The binder, a nanobody, covers a surface made mostly of strands, edged by a short helical stretch, a histidine-bearing loop and the C-terminal tail. The target is an aminomethyltransferase C-terminal domain-containing protein from Bacteroidota.

Target sequence: MPANLPFTKDFTARPILEAQKSAGPSRKLVGFEMIDKGIARHDYEICDKDGNPIGKVTSGTQAPSLGKAIGLGYVQTAFTVIDTEIFIKVRNSLLKAKVVKVPFA

Starting nanobody: EVQLVESGGGLVQAGGSLGLSCSASGLTSTILLMGWYRQAPGKQREFVARIFLEGNTEYADTVKGRFTISRDNAKNTVYLQMNSLKPEDTAVYYCSSFDENIRSYWGQGTLVTVSS

Here is the predicted structure of the unmutated complex.
Amino acid sequence: MPANLPFTKDFTARPILEAQKSAGPSRKLVGFEMIDKGIARHDYEICDKDGNPIGKVTSGTQAPSLGKAIGLGYVQTAFTVIDTEIFIKVRNSLLKAKVVKVPFA
Amino acid sequence: EVQLVESGGGLVQAGGSLGLSCSASGLTSTILLMGWYRQAPGKQREFVARIFLEGNTEYADTVKGRFTISRDNAKNTVYLQMNSLKPEDTAVYYCSSFDENIRSYWGQGTLVTVSS
């Protein structure tokens, strides 16, 4: 059994590397405010404009002082820039939201 | 006007336990997230634990299984129960919060010293 074979071959380290690859894209916690009317709930899916999944909501609430709802969620790193449009999937609808920074991550 | 005040810090021996609390006052809005961060001398501030409005929690790997975060929404207070303390847990512990007005607040910190 070759001692220096690359990880693309069968040997004892392969299963650990395959498990690490299944973790998916890097995600970061962001805040967001809803542009479309609606409340983001825990575990709702976050999508890009085409409906592709990019993250998940961790919490949301109505913000009376802002006149709109806000929330927190994890999204793929490419969608973390302030003012990026993201979409909260609610049943068969995509509700537009806008990313705001959460400065404690 | 919002103030976060930590309490419960002190000197404790390794293997011991300590409970921290953080009370938020001056609130006019809902807190979506409260958490704890710590900073040891000469090191960067690091995440310890956070709790979301709906009760889900997250922990740094270095404290999982030893620390427990909880909150009392009626009192706007977050707690950090620290068990099995180690000297490397020595730090100033800071409370943080994020509210529905997209604002973040930090406390002034409470010192925890864990002696061997």

Numbering is sequential along each chain and follows no antibody scheme. Each candidate makes one replacement in the template, the best design so far. All structures and all effects on binding are computed estimates, not measurements.

## Candidate 1: N56F

If I had to sum up the prediction for N56F in a word, it'd be worse. Asn56 in CDR2 only grazes the target's His42 and Thr58, and with phenylalanine the nanobody has no reliable placement. The ring may be too bulky for this polar spot.

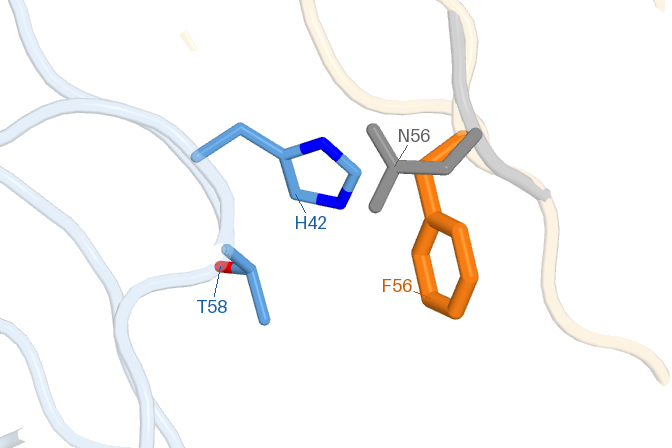
N56F laid onto the earlier pose, with the old side chain gray, the new one orange, and target His42 and Thr58 blue. Each close-up shows one of several predicted models, with close polar atoms joined by dashes; only those that persist from model to model count as bonds in the text.

## Candidate 2: E58P

If E58P is introduced, the predicted verdict for binding is impairment. Glu58 in CDR2 rests against the target's Tyr74 and hydrogen-bonds to it. Proline cannot make that bond and may distort the backbone, though its pose is too uncertain to tell.

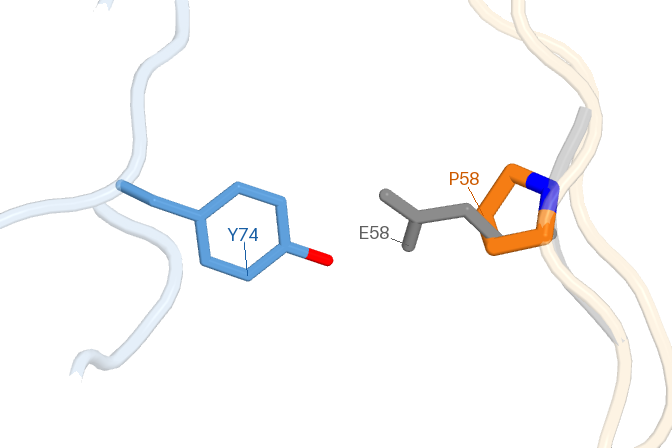
E58P laid onto the earlier pose, with target Tyr74.

## Candidate 3: E100D

According to the structural model, E100D decreases binding. Glu100 in CDR3 lies against the target's Ala63, while the candidate has no dependable pose. Aspartate keeps the charge but offers less hydrocarbon, plausibly a poorer match for a methyl group.

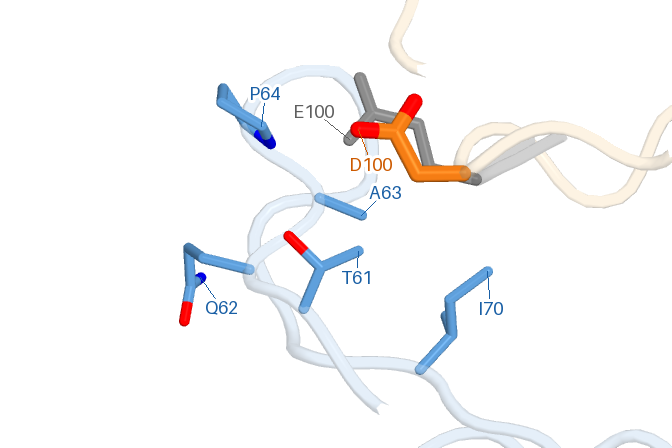
E100D laid onto the earlier pose, with target Thr61, Ala63 and Ile70.

## Candidate 4: N101D

In a word, the prediction for N101D is worse. Asn101 in CDR3 hydrogen-bonds to the target's helical Ser65. Aspartate removes a hydrogen-bond donor and adds a charge, either of which could matter, but the new contacts are unresolved.

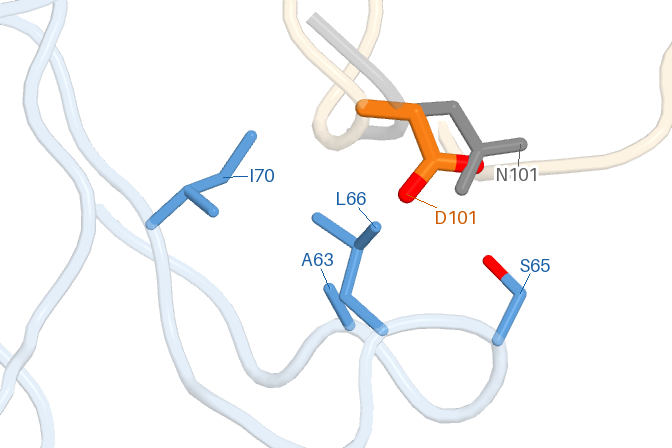
N101D laid onto the earlier pose, with target Ser65 and Leu66.

## Candidate 5: F98G

With F98G, the expected verdict is impaired binding. Phe98 in CDR3 nestles against the target's Leu72, Val102 and Phe104. Glycine probably leaves this hydrophobic patch uncovered and loosens the backbone, and no trustworthy pose emerges.

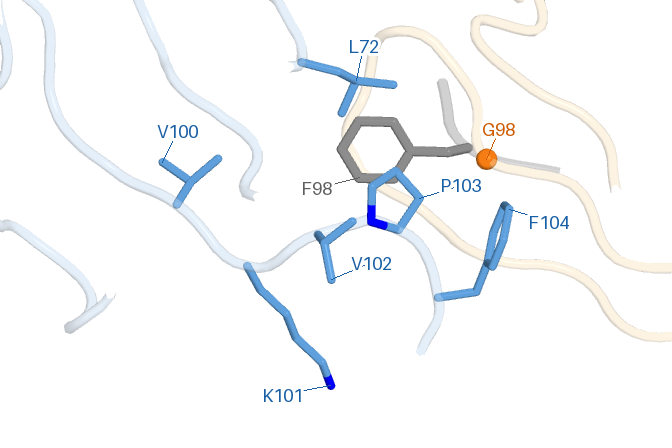
F98G with target Leu72, Val102 and Phe104.

## Candidate 6: E100T

According to the model, E100T greatly increases binding. Threonine touches the target's Ala63 just as glutamate does, so the benefit may come from putting a compact, uncharged side chain beside a nonpolar one.

The pose also shifts. Binder Glu54 trades its hydrogen bond to the backbone of target His42 for one to that of Gly60, and binder Phe98 reaches target Lys101. Binder Leu32 leaves target Thr61, and binder Tyr37 loses its hydrogen bond to the backbone of target Phe104. This candidate becomes the template.

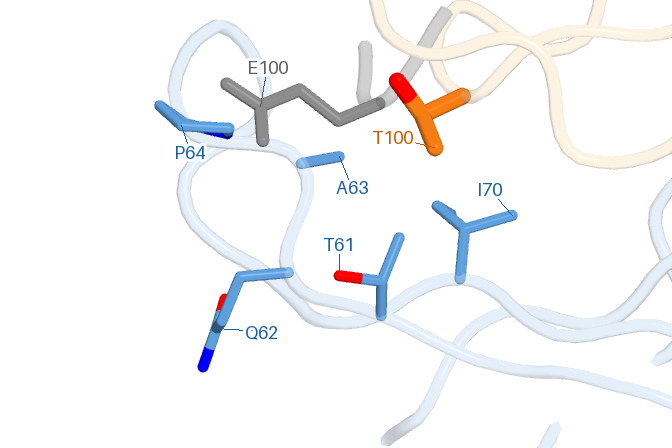
E100T with target Thr61, Ala63 and Ile70.

## Candidate 7: F52L

Summed up briefly, the prediction for F52L is far worse. Phe52 in CDR2 spans the target's strand residues Leu29, Thr58, Ser59 and Leu72. The leucine candidate cannot be placed reliably, suggesting that hydrophobicity without the broad ring is insufficient.

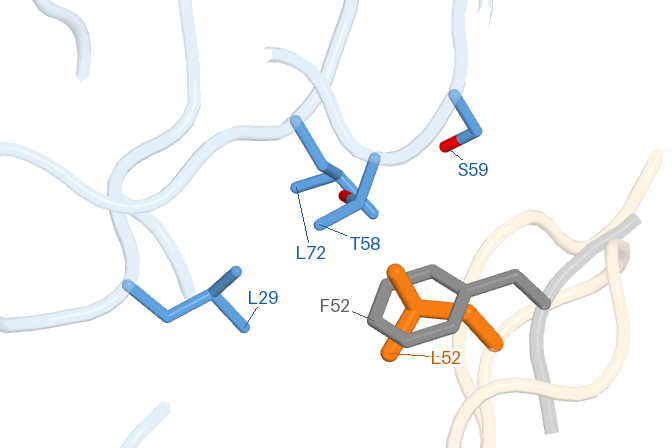
F52L with target Leu29, Thr58, Ser59 and Leu72.

## Candidate 8: R50F

If R50F is introduced, the computed verdict for binding is severe impairment. Arg50 in CDR2 touches target Leu29 and hydrogen-bonds to Tyr74. Phenylalanine keeps the former contact and reaches target Phe104, but Tyr74 loses its bonds to both this position and binder Glu58.

Binder Phe98 also swaps target Lys101 and Phe104 for Ile70 and Val102, while binder Ser104 gains target Pro103. The new contacts apparently fail to repay the losses.

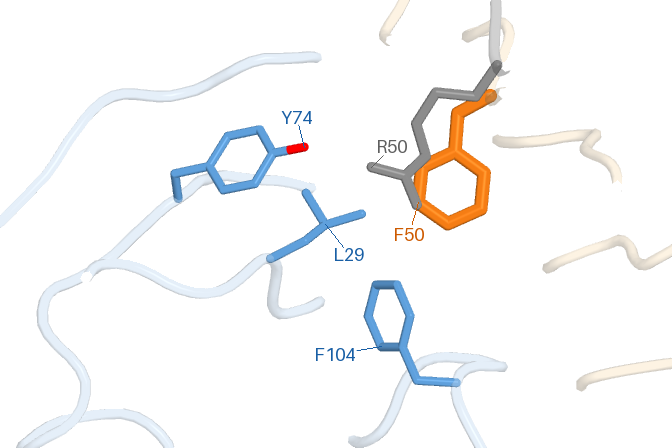
R50F with target Leu29, Tyr74 and Phe104.

## Candidate 9: E54A

The model has E54A sharply decreasing binding. Glu54 in CDR2 lies against the target's Ser59 and hydrogen-bonds to its Gly60 backbone. Alanine's methyl group cannot supply that bond, which may be why the pose becomes uncertain.

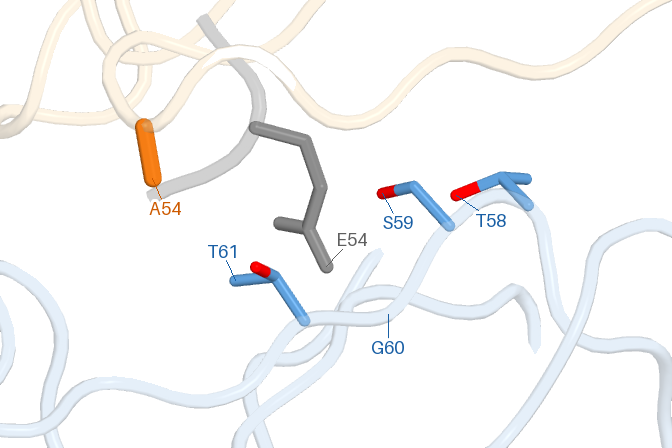
E54A with target Ser59 and Gly60.

## Candidate 10: F52R

My short summary of the F52R prediction is much worse. Arginine brings a flexible, charged chain to where the CDR2 ring covers target Leu29 and Leu72. That is a likely mismatch, although there is no credible pose to inspect.

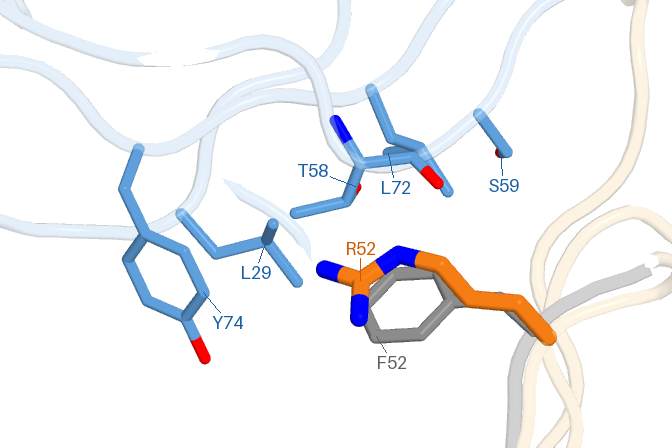
F52R laid onto the earlier pose, with target Leu29, Thr58, Ser59 and Leu72.

## Candidate 11: T100N

With T100N, the predicted verdict is strongly impaired binding. This CDR3 position leaves target Ala63 for Thr61 and Ile70 and hydrogen-bonds to the Gln62 backbone. As the pose shifts, binder Tyr37 loses target Phe104, and binder Glu54 and Asn56 lose their bonds to the target backbone. The local gain seems to cost the wider fit.

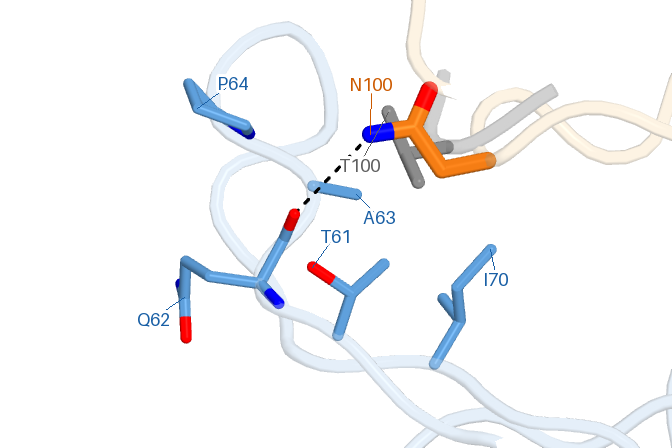
T100N with target Thr61, Gln62, Ala63 and Ile70.

## Candidate 12: F98R

According to the structural model, F98R greatly decreases binding. In the template, Phe98 of CDR3 meets the target's Leu72, Lys101, Pro103 and Phe104. Arginine leaves the placement in doubt, perhaps because its charge suits neither the hydrophobic patch nor the lysine.

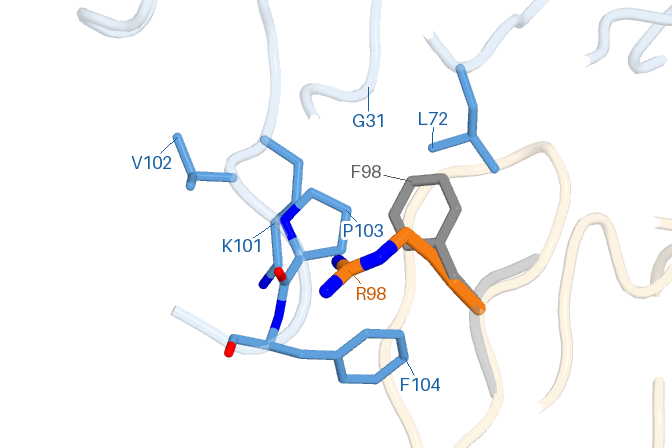
F98R laid onto the earlier pose, with target Leu72, Lys101, Pro103 and Phe104.

## Candidate 13: L53M

Put briefly, L53M is predicted to be far worse. Leu53 in CDR2 only brushes target Thr61, and methionine just skims target Ser59. Binder Asn56 loses its hydrogen bond to the target's Thr58 backbone, but the contacts do not readily explain so large a drop.

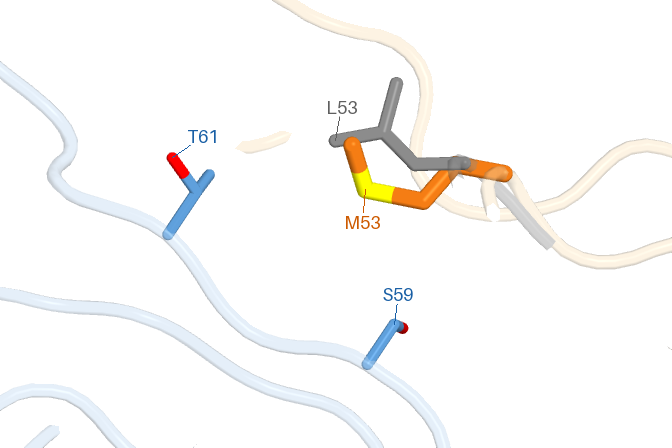
L53M with target Ser59 and Thr61.

## Candidate 14: T100M

If T100M is introduced, the expected verdict for binding is heavy impairment. Methionine may be too long for the place that this CDR3 threonine occupies beside target Ala63. Its own contacts cannot be assigned with confidence.

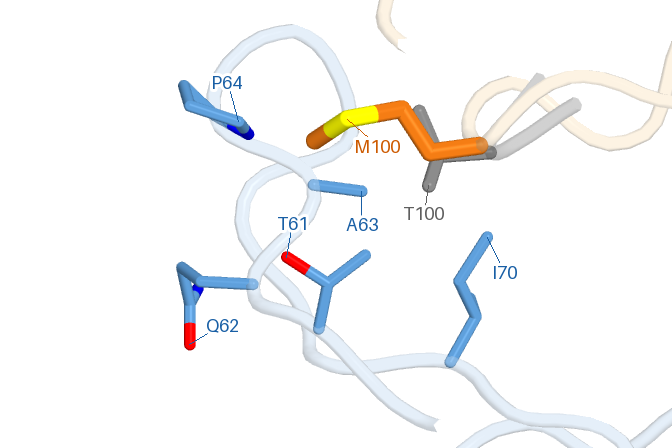
T100M with target Thr61, Ala63 and Ile70.

## Candidate 15: N56Y

In the model, N56Y decreases binding. Asn56 of CDR2 now hydrogen-bonds to the target's His42 and Thr58 backbone, whereas tyrosine merely leans on His42.

At the target's tail, binder Tyr37 regains its bond to the backbone, binder Ser104 meets Pro103, and binder Phe98 exchanges Lys101 and Pro103 for Val102. These changes seem not to make up for the small polar amide.

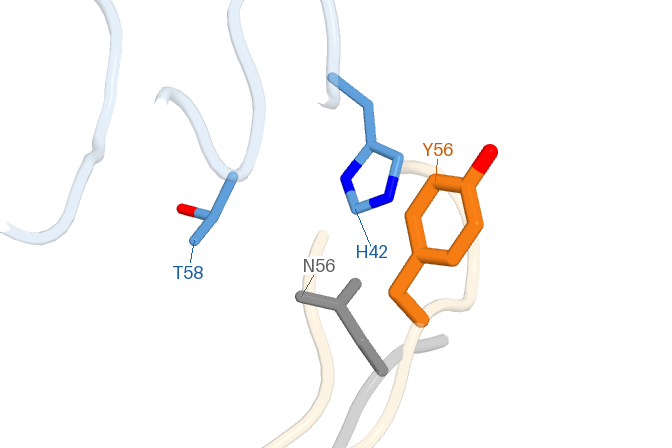
N56Y with target His42 and Thr58.

## Candidate 16: R50Y

If I had to sum up the prediction for R50Y in a word, it'd be better. Tyrosine keeps this CDR2 position against target Leu29 and adds Phe104. The pose shifts, and target Tyr74 loses its hydrogen bonds to binder Arg50 and Glu58.

Phenylalanine touches the same residues and loses the same bonds, so these contacts do not explain the opposite outcomes. The hydroxyl may better suit a partly exposed site. R50Y joins E100T in the template.

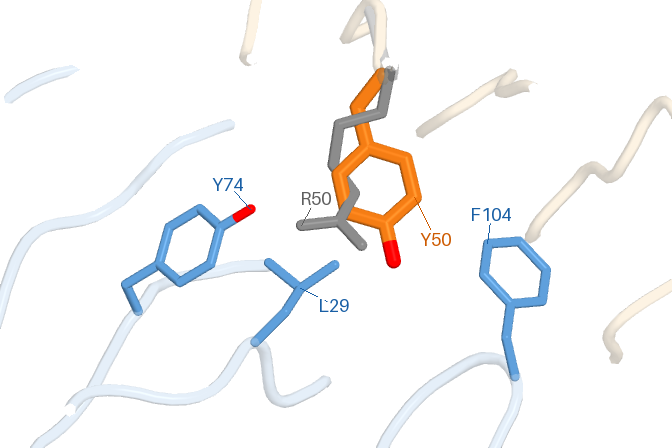
R50Y, the old binder laid onto the new pose, with target Leu29, Tyr74 and Phe104.

## Candidate 17: T100M

If T100M is introduced into the new template, the predicted verdict is impairment. Methionine keeps the CDR3 contact with target Ala63 and adds Thr61. However, binder Leu53 loses that same Thr61, and binder Leu32 loses target Gly60 and Gly71, suggesting that the longer chain displaces its neighbors.

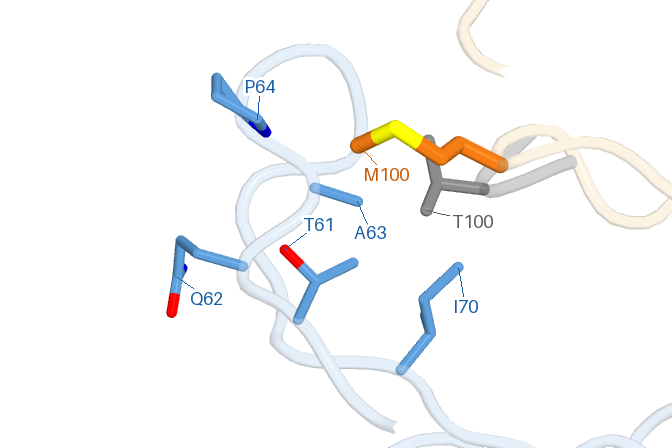
T100M with target Thr61, Ala63 and Ile70.

## Candidate 18: Y50W

According to the structural model, Y50W decreases binding. Tryptophan retains the CDR2 contacts with target Leu29 and Phe104 and adds Tyr74. No lost contact explains the decline, which may reflect the extra bulk or the missing hydroxyl.

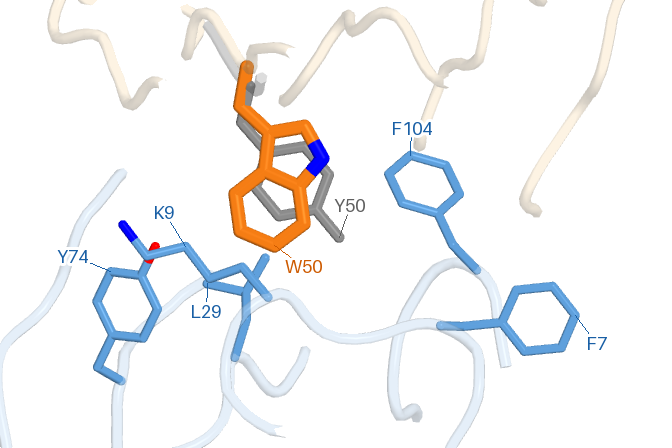
Y50W with target Leu29, Tyr74 and Phe104.

## The resulting design

The best design is candidate 16, which carries E100T and R50Y. It is predicted to be far better than the start, and its interface is modelled with confidence.

Final sequence: EVQLVESGGGLVQAGGSLGLSCSASGLTSTILLMGWYRQAPGKQREFVAYIFLEGNTEYADTVKGRFTISRDNAKNTVYLQMNSLKPEDTAVYYCSSFDTNIRSYWGQGTLVTVSS

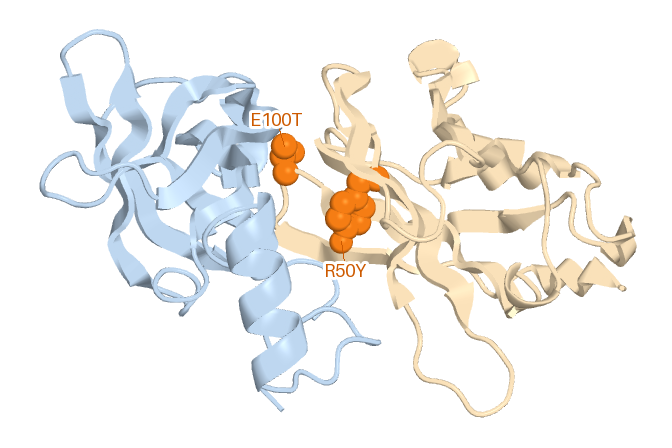
The whole final complex, with the target pale blue, the binder pale orange and the side chains that differ from the start as orange spheres.

## What this target wants

The predictions favor aromatic cover for the target's Leu29, Leu72 and Phe104, supplied by binder Tyr50, Phe52 and Phe98. Binder Leu32, Leu33, Tyr37, Ile102 and Trp106 extend the hydrophobic interface, though no candidate tests them. Beside target Ala63, the preferred residue is the compact, branched, uncharged binder Thr100.

Around this core, the predictions favor keeping the binder's Leu53 and its polar side chains: Glu54 and Asn56 near target His42, Glu58 against target Tyr74, and Asn101 bonded to target Ser65.

On the binder, they disfavor removing the rings at 52 or 98, adding rings at 56, using phenylalanine or tryptophan at 50, and placing an acid, asparagine or methionine at 100. An extra local contact is a poor guide on its own, because it can come at the expense of contacts elsewhere in the interface.